# Antibody variants against a bacterial NIPSNAP family protein

The target, a bacterial NIPSNAP family protein: MTHLLRKTLLGCGILSLILSFQTSQANAEEKATRFFEIRTYTTHPGKLDALHARFRDHTNRIFKKHGMQLVGYWTPTDEALKNNTLVYILAYKDQAARKKAWDAFRNDPDWKKAFQASREDGPIVKKVDSKFLTPTDYSPIK

The starting antibody Fv, with its heavy chain (HC) and light chain (LC) each numbered sequentially: VH: QVQLVQSGAEVKKPGASVKVSCKASGYTFTSYPINWVRQAPGQGLEWMGEISPEFGDTYYDEKFQGRVTMTRDTSISTAYMELSRLRSDDTAVYYCARDDDSPDLTAYYWGQGTTVTVSS VL: DIQMTQSPSFLSASVGDRVTITCRASQSVSNYLAWYQQKPEKAPKRLIYKASSLDSGVPSRFSGSGSGTEFTLTISSLQPEDFATYYCQQYGKSPWTFGQGTKLEIK

Folding the sequences together gives this model.
């Protein structure tokens, strides 16, 4: 009698904890979505390597300092674009966080110094496009 | 359709300053630079500088360093070029220009020009 | 700065003629060269970009060729509306620099 009742009570308590944990984990996953921005830079002739160097050596560190989340960086494969174009995606908590992050980045003395130095041989970026994005419910990146 | 519309003609004395405006329409103003190019009477075209799309920063031809200031007001899609300490050889037509949309980019859209005359 | 030198500075020709204007850069600009047509009291109009690419709406009698330091604009059969001043421009390096111009006049 005593051994059977103790085993039954332990089994019920463990099952109840497992169900509660599964429900809490599902709710956390549904709340984890971000605000995204896809940015396309077109460079002046011969300036793509200088742009890559500025990102590698300075921009990415300072982006992270101000809370930008780095999603990815790509070059197009099209012959007309591959030598002058950088495409990248950043993520933020929301649109207000994006505004705050860019305001802080734009005014950061480390960034101003790196930006000024990168332009000693003339301007680098000729065109900037930006689009804001929200993830779809099937997106593996949210 | 992209349009660049410049301010009207100016007559100035030597030593004065002039500020020419260039109002843009038909595109996202902050995505492209505005270039300034001048042409003295009977002469060729001379690039003066650009105002960049990234942060509205500038890059000037060394010839104009210290006398030219290029600015923009993004709330009204307008670029400005100010040239100080004017001399008679600054008499010219001043153009604003924007690159085309394609990746093979150089000046394609031009303002109508602003005549600046510097005379005693 | 990259200096651009056009030849000739003046050209007198008749309607129907084939004309050739050359442009020489003081150092290589690869194919980052444009050609402009300018009529009196008008802004320049781009005809050719990337040395040989014809802008939309420009008549096929215009063609461009060359790379590096030597470039050519050709008008295969001159029309009355083609009498203008022509400029080459390099955009491979800042500052942009223009040739001194070629004034094409009716003979």
């Amino acid at each position: 009698m005593t051994h059977l009742l103790r085993k039954t009570l332990l089994g019920c308590g463990i099952l109840s904890l497992i169900l509660s944990f599964q429900t809490s984990q599902a709710n956390a996953e549904e709340k984890a979505t971000r605000f995204f921005e896809i940015r396309t830079y077109t460079t002046h002739p011969g300036k793509l390597d200088a742009l890559h160097a500025r990102f590698r050596d300075h921009t990415n560190r300072i982006f992270k300092k101000h809370g930008m989340q780095l999603v990815g960086y790509w070059t197009p494969t099209d012959e007309a674009l591959k030598n002058n174009t950088l495409v990248y995606i950043l993520a933020y908590k929301d649109q207000a966080a994006r505004k705050k992050a860019w305001d802080a980045f734009r005014n950061d003395p480390d960034w101003k110094k790196a930006f000024q130095a990168s332009r000693e041989d003339g301007p680098i970026v000729k065109k900037v496009d930006s689009k804001f994005l929200t993830p779809t419910d099937y997106s593996p990146i949210k | 359709q992209v349009q660049l519309v410049q301010s009207g003609a100016e007559v100035k004395k030597p030593g004065a300053s002039v500020k020419v405006s260039c109002k843009a329409s038909g595109y996202t103003f902050t995505s492209y630079p505005i270039n300034w190019v001048r042409q003295a009477p009977g002469q060729g075209l001379e690039w003066m500088g650009e105002i960049s799309p990234e942060f509205g920063d500038t890059y000037y031809d060394e010839k104009f360093q210290g006398r030219v200031t290029m600015t923009r007001d993004t709330s009204i899609s307008t670029a400005y070029m100010e040239l100080s300490r004017l001399r008679s050889d600054d008499t010219a037509v001043y153009y604003c220009a924007r690159d085309d949309d394609s990746p093979d980019l150089t000046a394609y859209y031009w303002g109508q020009g602003t005549t600046v005359t510097v005379s005693s | 700065d990259i200096q651009m030198t056009q030849s000739p500075s003046f050209l007198s020709a008749s309607v129907g003629d084939r004309v050739t204007i050359t442009c020489r850069a003081s150092q290589s600009v690869s194919n980052y060269l444009a050609w402009y047509q300018q009529k009196p009291e008008k802004a320049p109009k781009r005809l050719i970009y990337k040395a040989s690419s014809l802008d939309s709406g420009v008549p096929s009698r215009f063609s461009g060729s060359g790379s590096g330091t030597e470039f050519t604009l050709t008008i295969s059969s001159l029309q009355p509306e083609d009498f203008a001043t022509y400029y080459c421009q390099q955009y491979g390096k800042s500052p942009w620099t223009f040739g001194q111009g070629t004034k094409l006049e009716i003979k």

Nothing here rests on measurement; every structure and every effect on binding is a computed prediction.

## The heavy-chain loops

Step 1. In the computational model, do HC E54D in CDR-H2 and HC P103L in CDR-H3 together tighten or loosen the complex?

Result: They loosen the modelled complex greatly, and the starting design remains the running best. HC E54 forms a salt bridge with target R54 and rests against target F115 and V125. HC P103 lies against target A80 and L81, with its backbone hydrogen-bonded to target N84. The variant cannot be placed reliably on the target, so its contacts are unknown, and neither change can be blamed alone.

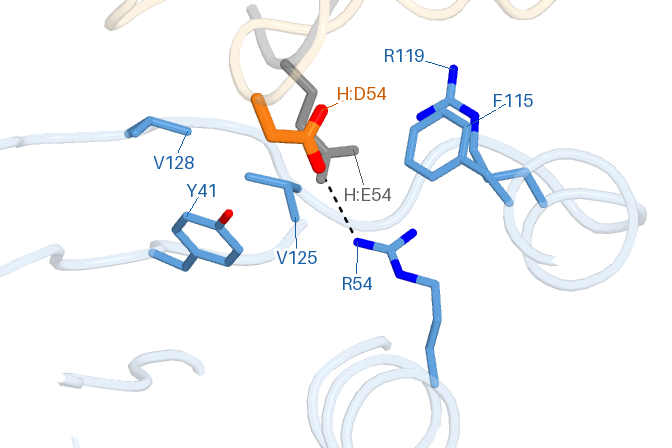
HC E54D, with the old side chain in gray, the new one in orange, and target Y41, R54, F115, R119, V125 and V128 in blue. Throughout, dashed lines are the polar contacts of just the one model drawn; a bond that most other predictions lack is treated as absent in the text.

Step 2. Would HC P33A, in CDR-H1, be considered an affinity-maturing change?

Result: Yes, predicted affinity matures by a large margin, and this variant becomes the running best. The proline simply leans against target K126, whereas the alanine makes a backbone-to-backbone hydrogen bond with it. HC E50 also gains a hydrogen bond to target H44. Proline has no amide hydrogen to donate, so replacing it probably lets the loop pair with the edge of the target strand.

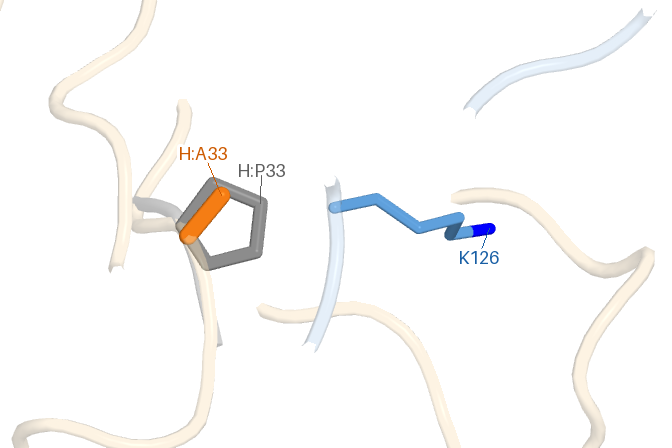
HC P33A beside target K126.

Step 3. Does HC D101V, in CDR-H3, do anything to binding at all?

Result: Yes, it weakens predicted binding and is dropped. Both aspartate and valine only graze target K127, and HC P103 gains a contact with target T42, so the contacts do not explain the loss. One possibility is that a negative charge near the lysine is useful even without a steady salt bridge.

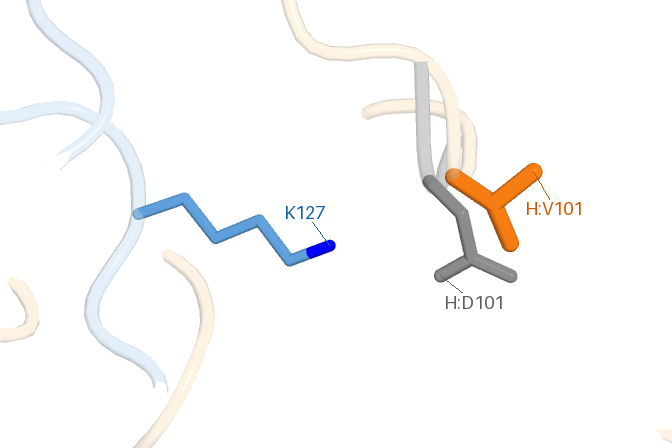
HC D101V beside target K127.

## Around target H44 and P45

Step 4. Does LC Y32V, in CDR-L1, help or hurt?

Result: It hurts predicted binding, so the running best keeps its tyrosine. Either side chain sits against target P45. An aromatic ring offers proline a broad, flat face, and the small, branched valine probably makes a poorer version of the same contact.

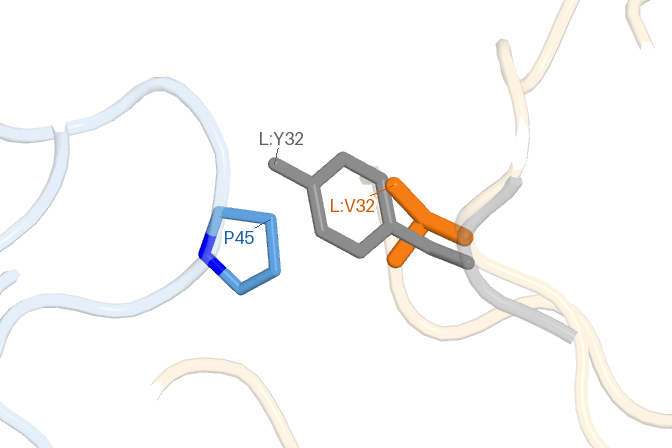
LC Y32V beside target P45.

Step 5. Is the HC E50Q variant, altered in CDR-H2, worse at binding the target than the running best?

Result: Yes, it is predicted to be worse and is set aside. Glutamine keeps the glutamate's contact with target P123 but loses its hydrogen bond to target H44. The backbone bond between HC A33 and target K126 disappears too. Since the two side chains are nearly the same size, the charged carboxylate seems to be what suits the histidine, and it may also steady the nearby strand pairing.

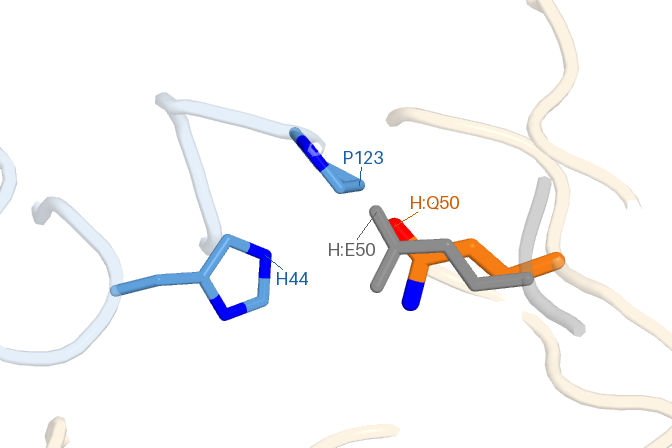
HC E50Q with target H44 and P123.

## CDR-H2 and the other loops

Step 6. True or false: with HC E54D in CDR-H2 and HC T106Q in CDR-H3, the binder no longer binds the target as well as the running best.

Result: True; it is predicted to bind far less well, and neither change is kept. HC E54 reaches target R54, F115 and V125, while the shorter aspartate instead pairs with target R39 and touches target V128. HC position 106 only brushes target K126 before and after. New contacts from HC P103 to target T42 and N84, and from LC Y91 to target P45, do not compensate. Lost reach at HC position 54 would fit both this step and step 1, although that change is never tested alone.

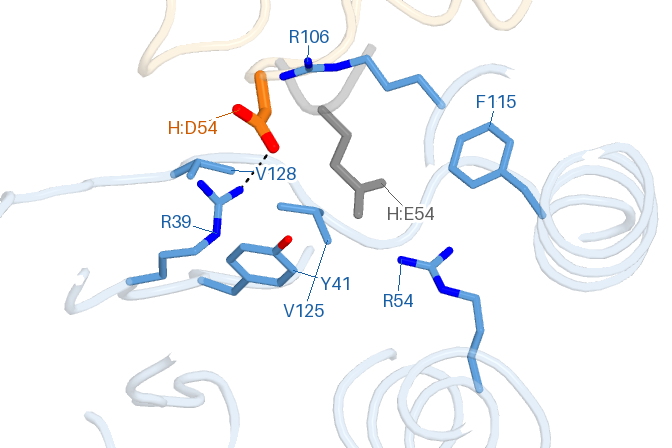
HC E54D among target R39, Y41, R54, R106, F115, V125 and V128.

Step 7. In the model, do HC Y32F in CDR-H1 and HC Y59L in CDR-H2 tighten or loosen the complex?

Result: They loosen the modelled complex sharply, and the running best stands. Lacking the hydroxyl, HC F32 still lies along target K127 but no longer hydrogen-bonds to it. HC Y59 covers target G122 and P123, whereas the leucine meets target R119. HC E54 and F55 both lose touch with target F115, while the HC S102 backbone gains a hydrogen bond to target K126 and LC S94 meets target G122. These scattered effects suggest a shifted binder, and the cost cannot be divided between the changes.

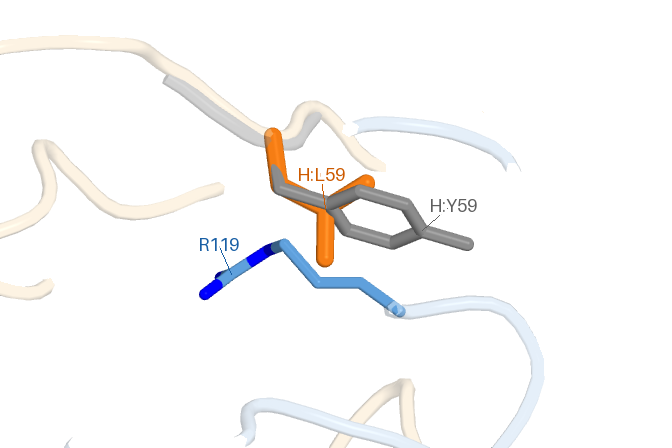
HC Y59L near target R119, with the old binder laid onto the new pose.

Step 8. Would HC P53D in CDR-H2, together with LC Y32L in CDR-L1, count as affinity-maturing?

Result: No, the pair severely erodes predicted affinity and is discarded. In the running best, HC P53 lies along target K126, K127 and V128, and LC Y32 covers target P45. The model finds no trustworthy arrangement for the variant. Burying a charge against the strand could be costly, as could losing the ring examined in step 4, but this step cannot separate the two.

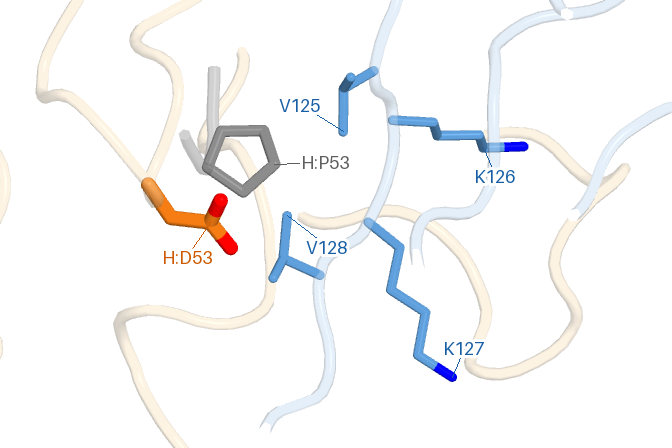
HC P53D with target V125, K126, K127 and V128.

## CDR-H3 and CDR-L3

Step 9. Does HC L105S, in CDR-H3, have any effect on binding?

Result: Yes, it strengthens predicted binding and joins HC P33A in the running best. Serine keeps the leucine's backbone hydrogen bond to target K126 and adds a side-chain bond to the same residue. HC D101 now forms a salt bridge with target K127, LC Y91 meets target P45, and LC S94 hydrogen-bonds to the backbone of target D121. HC P103 lets go of target L81. A small polar residue probably suits this lysine-rich spot better and lets the surrounding loops settle.

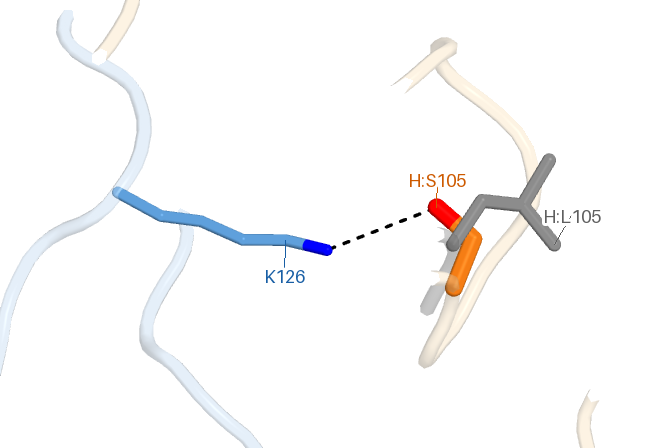
HC L105S beside target K126.

Step 10. Does LC Y91M, in CDR-L3, help or hurt?

Result: It hurts computed binding and is not carried forward. The tyrosine rests against target P45, while methionine only skims target H44 and P45. As in step 4, this proline appears to favor a flat aromatic neighbor.

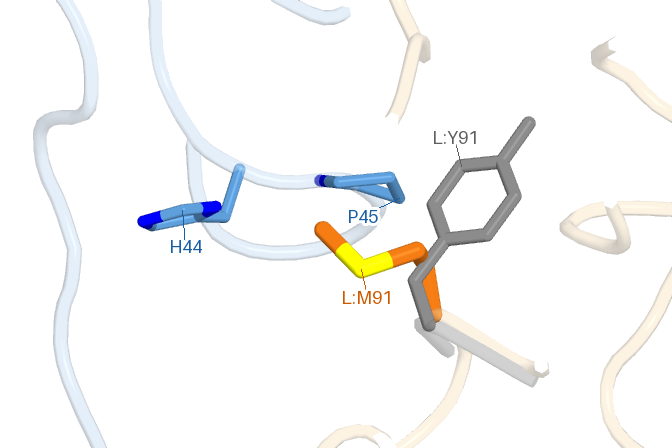
LC Y91M with target H44 and P45.

Step 11. Is the HC P103E variant, altered in CDR-H3, a worse binder than the running best?

Result: No, it is predicted to be about equivalent, and the running best keeps proline. Both residues touch target A80. HC S52 gains a hydrogen bond to target R119 and HC D104 meets target P45, but LC S94 loses its bond to target D121 and LC W96 leaves target H44. The gains and losses may cancel, and the proline ring does not seem essential here.

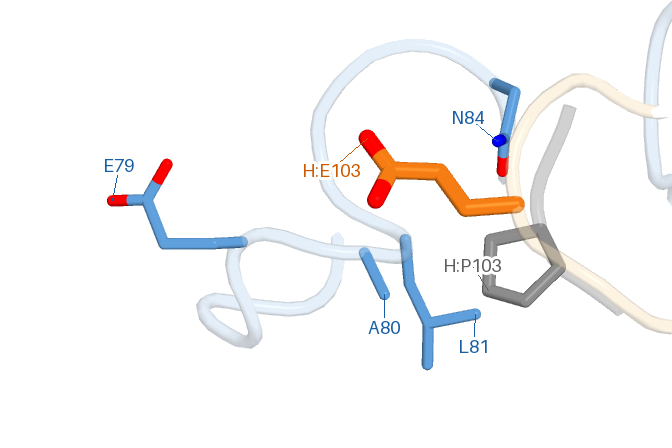
HC P103E with target E79, A80, L81 and N84.

Step 12. True or false: with HC T30S in CDR-H1 and LC S94F in CDR-L3, the binder no longer binds as well as the running best.

Result: False; it is predicted to bind better, and both changes enter the running best. HC position 30 has no lasting target contact with either side chain. LC F94 trades the serine's hydrogen bond to the target D121 backbone for packing against target H44, G122 and P123. LC W96 loses contact with target H44, while HC A33 settles against target K126. The new ring spanning two target loops is a plausible explanation, but no variant isolates it.

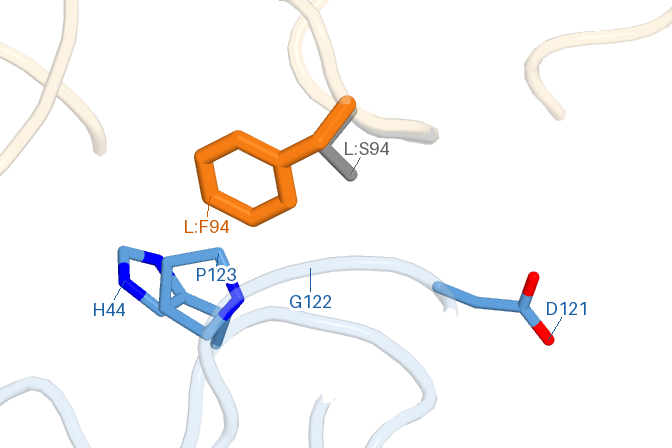
LC S94F with target H44, D121, G122 and P123.

## Along the target helices

Step 13. In the model, does HC T58A, in CDR-H2, tighten or loosen the complex?

Result: Neither; modelled binding is essentially unchanged, and threonine stays. Both side chains make only glancing contact with target R119. HC E50 gains packing against target H44, and HC Y59 against target R119, without evident benefit. The threonine hydroxyl seems to contribute little at this edge of the site.

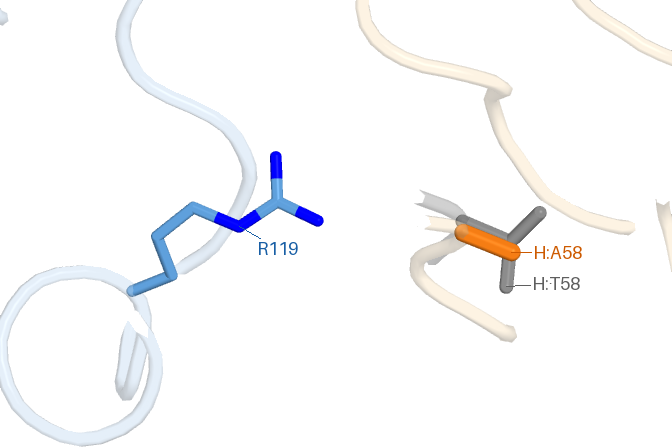
HC T58A beside target R119.

Step 14. Would HC F55Q, in CDR-H2, be considered an affinity-maturing change?

Result: No, predicted affinity stays about flat, and the change is not adopted. Phenylalanine nestles among target W102, F105, R106, W111 and F115, of which glutamine retains only R106. Meanwhile, HC E54 gains a salt bridge with target R106 and a contact with target V128, which may offset the lost aromatic packing. Even a residue with extensive contacts can be replaceable.

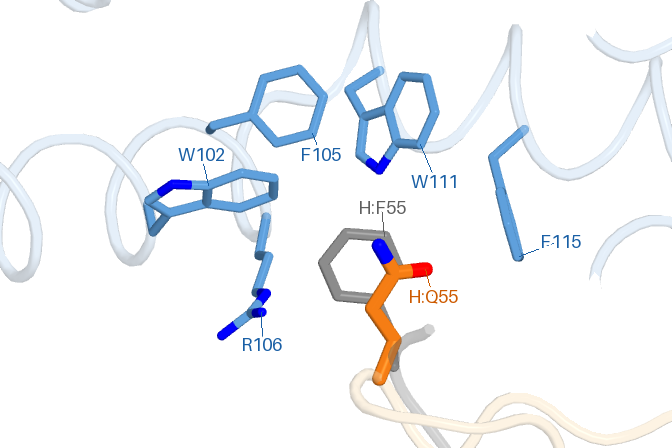
HC F55Q among target W102, F105, R106, W111 and F115.

## The whole interface

The best design overall comes from step 12. It carries HC T30S, HC P33A, HC L105S and LC S94F, has a confidently modelled interface, and is predicted to bind far better than the start.

Its sequence: VH: QVQLVQSGAEVKKPGASVKVSCKASGYTFSSYAINWVRQAPGQGLEWMGEISPEFGDTYYDEKFQGRVTMTRDTSISTAYMELSRLRSDDTAVYYCARDDDSPDSTAYYWGQGTTVTVSS VL: DIQMTQSPSFLSASVGDRVTITCRASQSVSNYLAWYQQKPEKAPKRLIYKASSLDSGVPSRFSGSGSGTEFTLTISSLQPEDFATYYCQQYGKFPWTFGQGTKLEIK

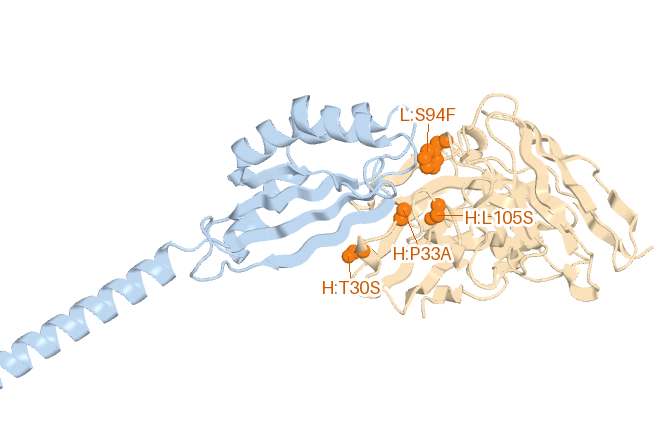
The whole final complex, with the target in pale blue, the binder in pale orange, and side chains that differ from the start as orange spheres.

The predictions favor a binder that pairs with the target strand from K126 to V128. HC S31 and A33 supply backbone hydrogen bonds, with alanine strongly preferred to proline at HC position 33. The strand's lysines suit acidic and polar partners: HC D99 pairs with target K126, and HC D101 and Y32 engage target K127. Serine is preferred to leucine at HC position 105, though only its backbone bond persists in the final model.

At the target loops holding H44, P45, G122 and P123, the predictions favor glutamate at HC position 50 and aromatic rings at LC positions 32 and 91. Paired changes give less direct support to LC F94, HC Y59, HC P53 and the long reach of HC E54 toward target R54. HC positions 55, 58 and 103 each tolerate the single change tested there.

The predictions argue against blocking the strand pairing with proline, removing the charge from HC E50 or D101, replacing the rings around target P45 with nonaromatic side chains and, probably, shortening HC E54.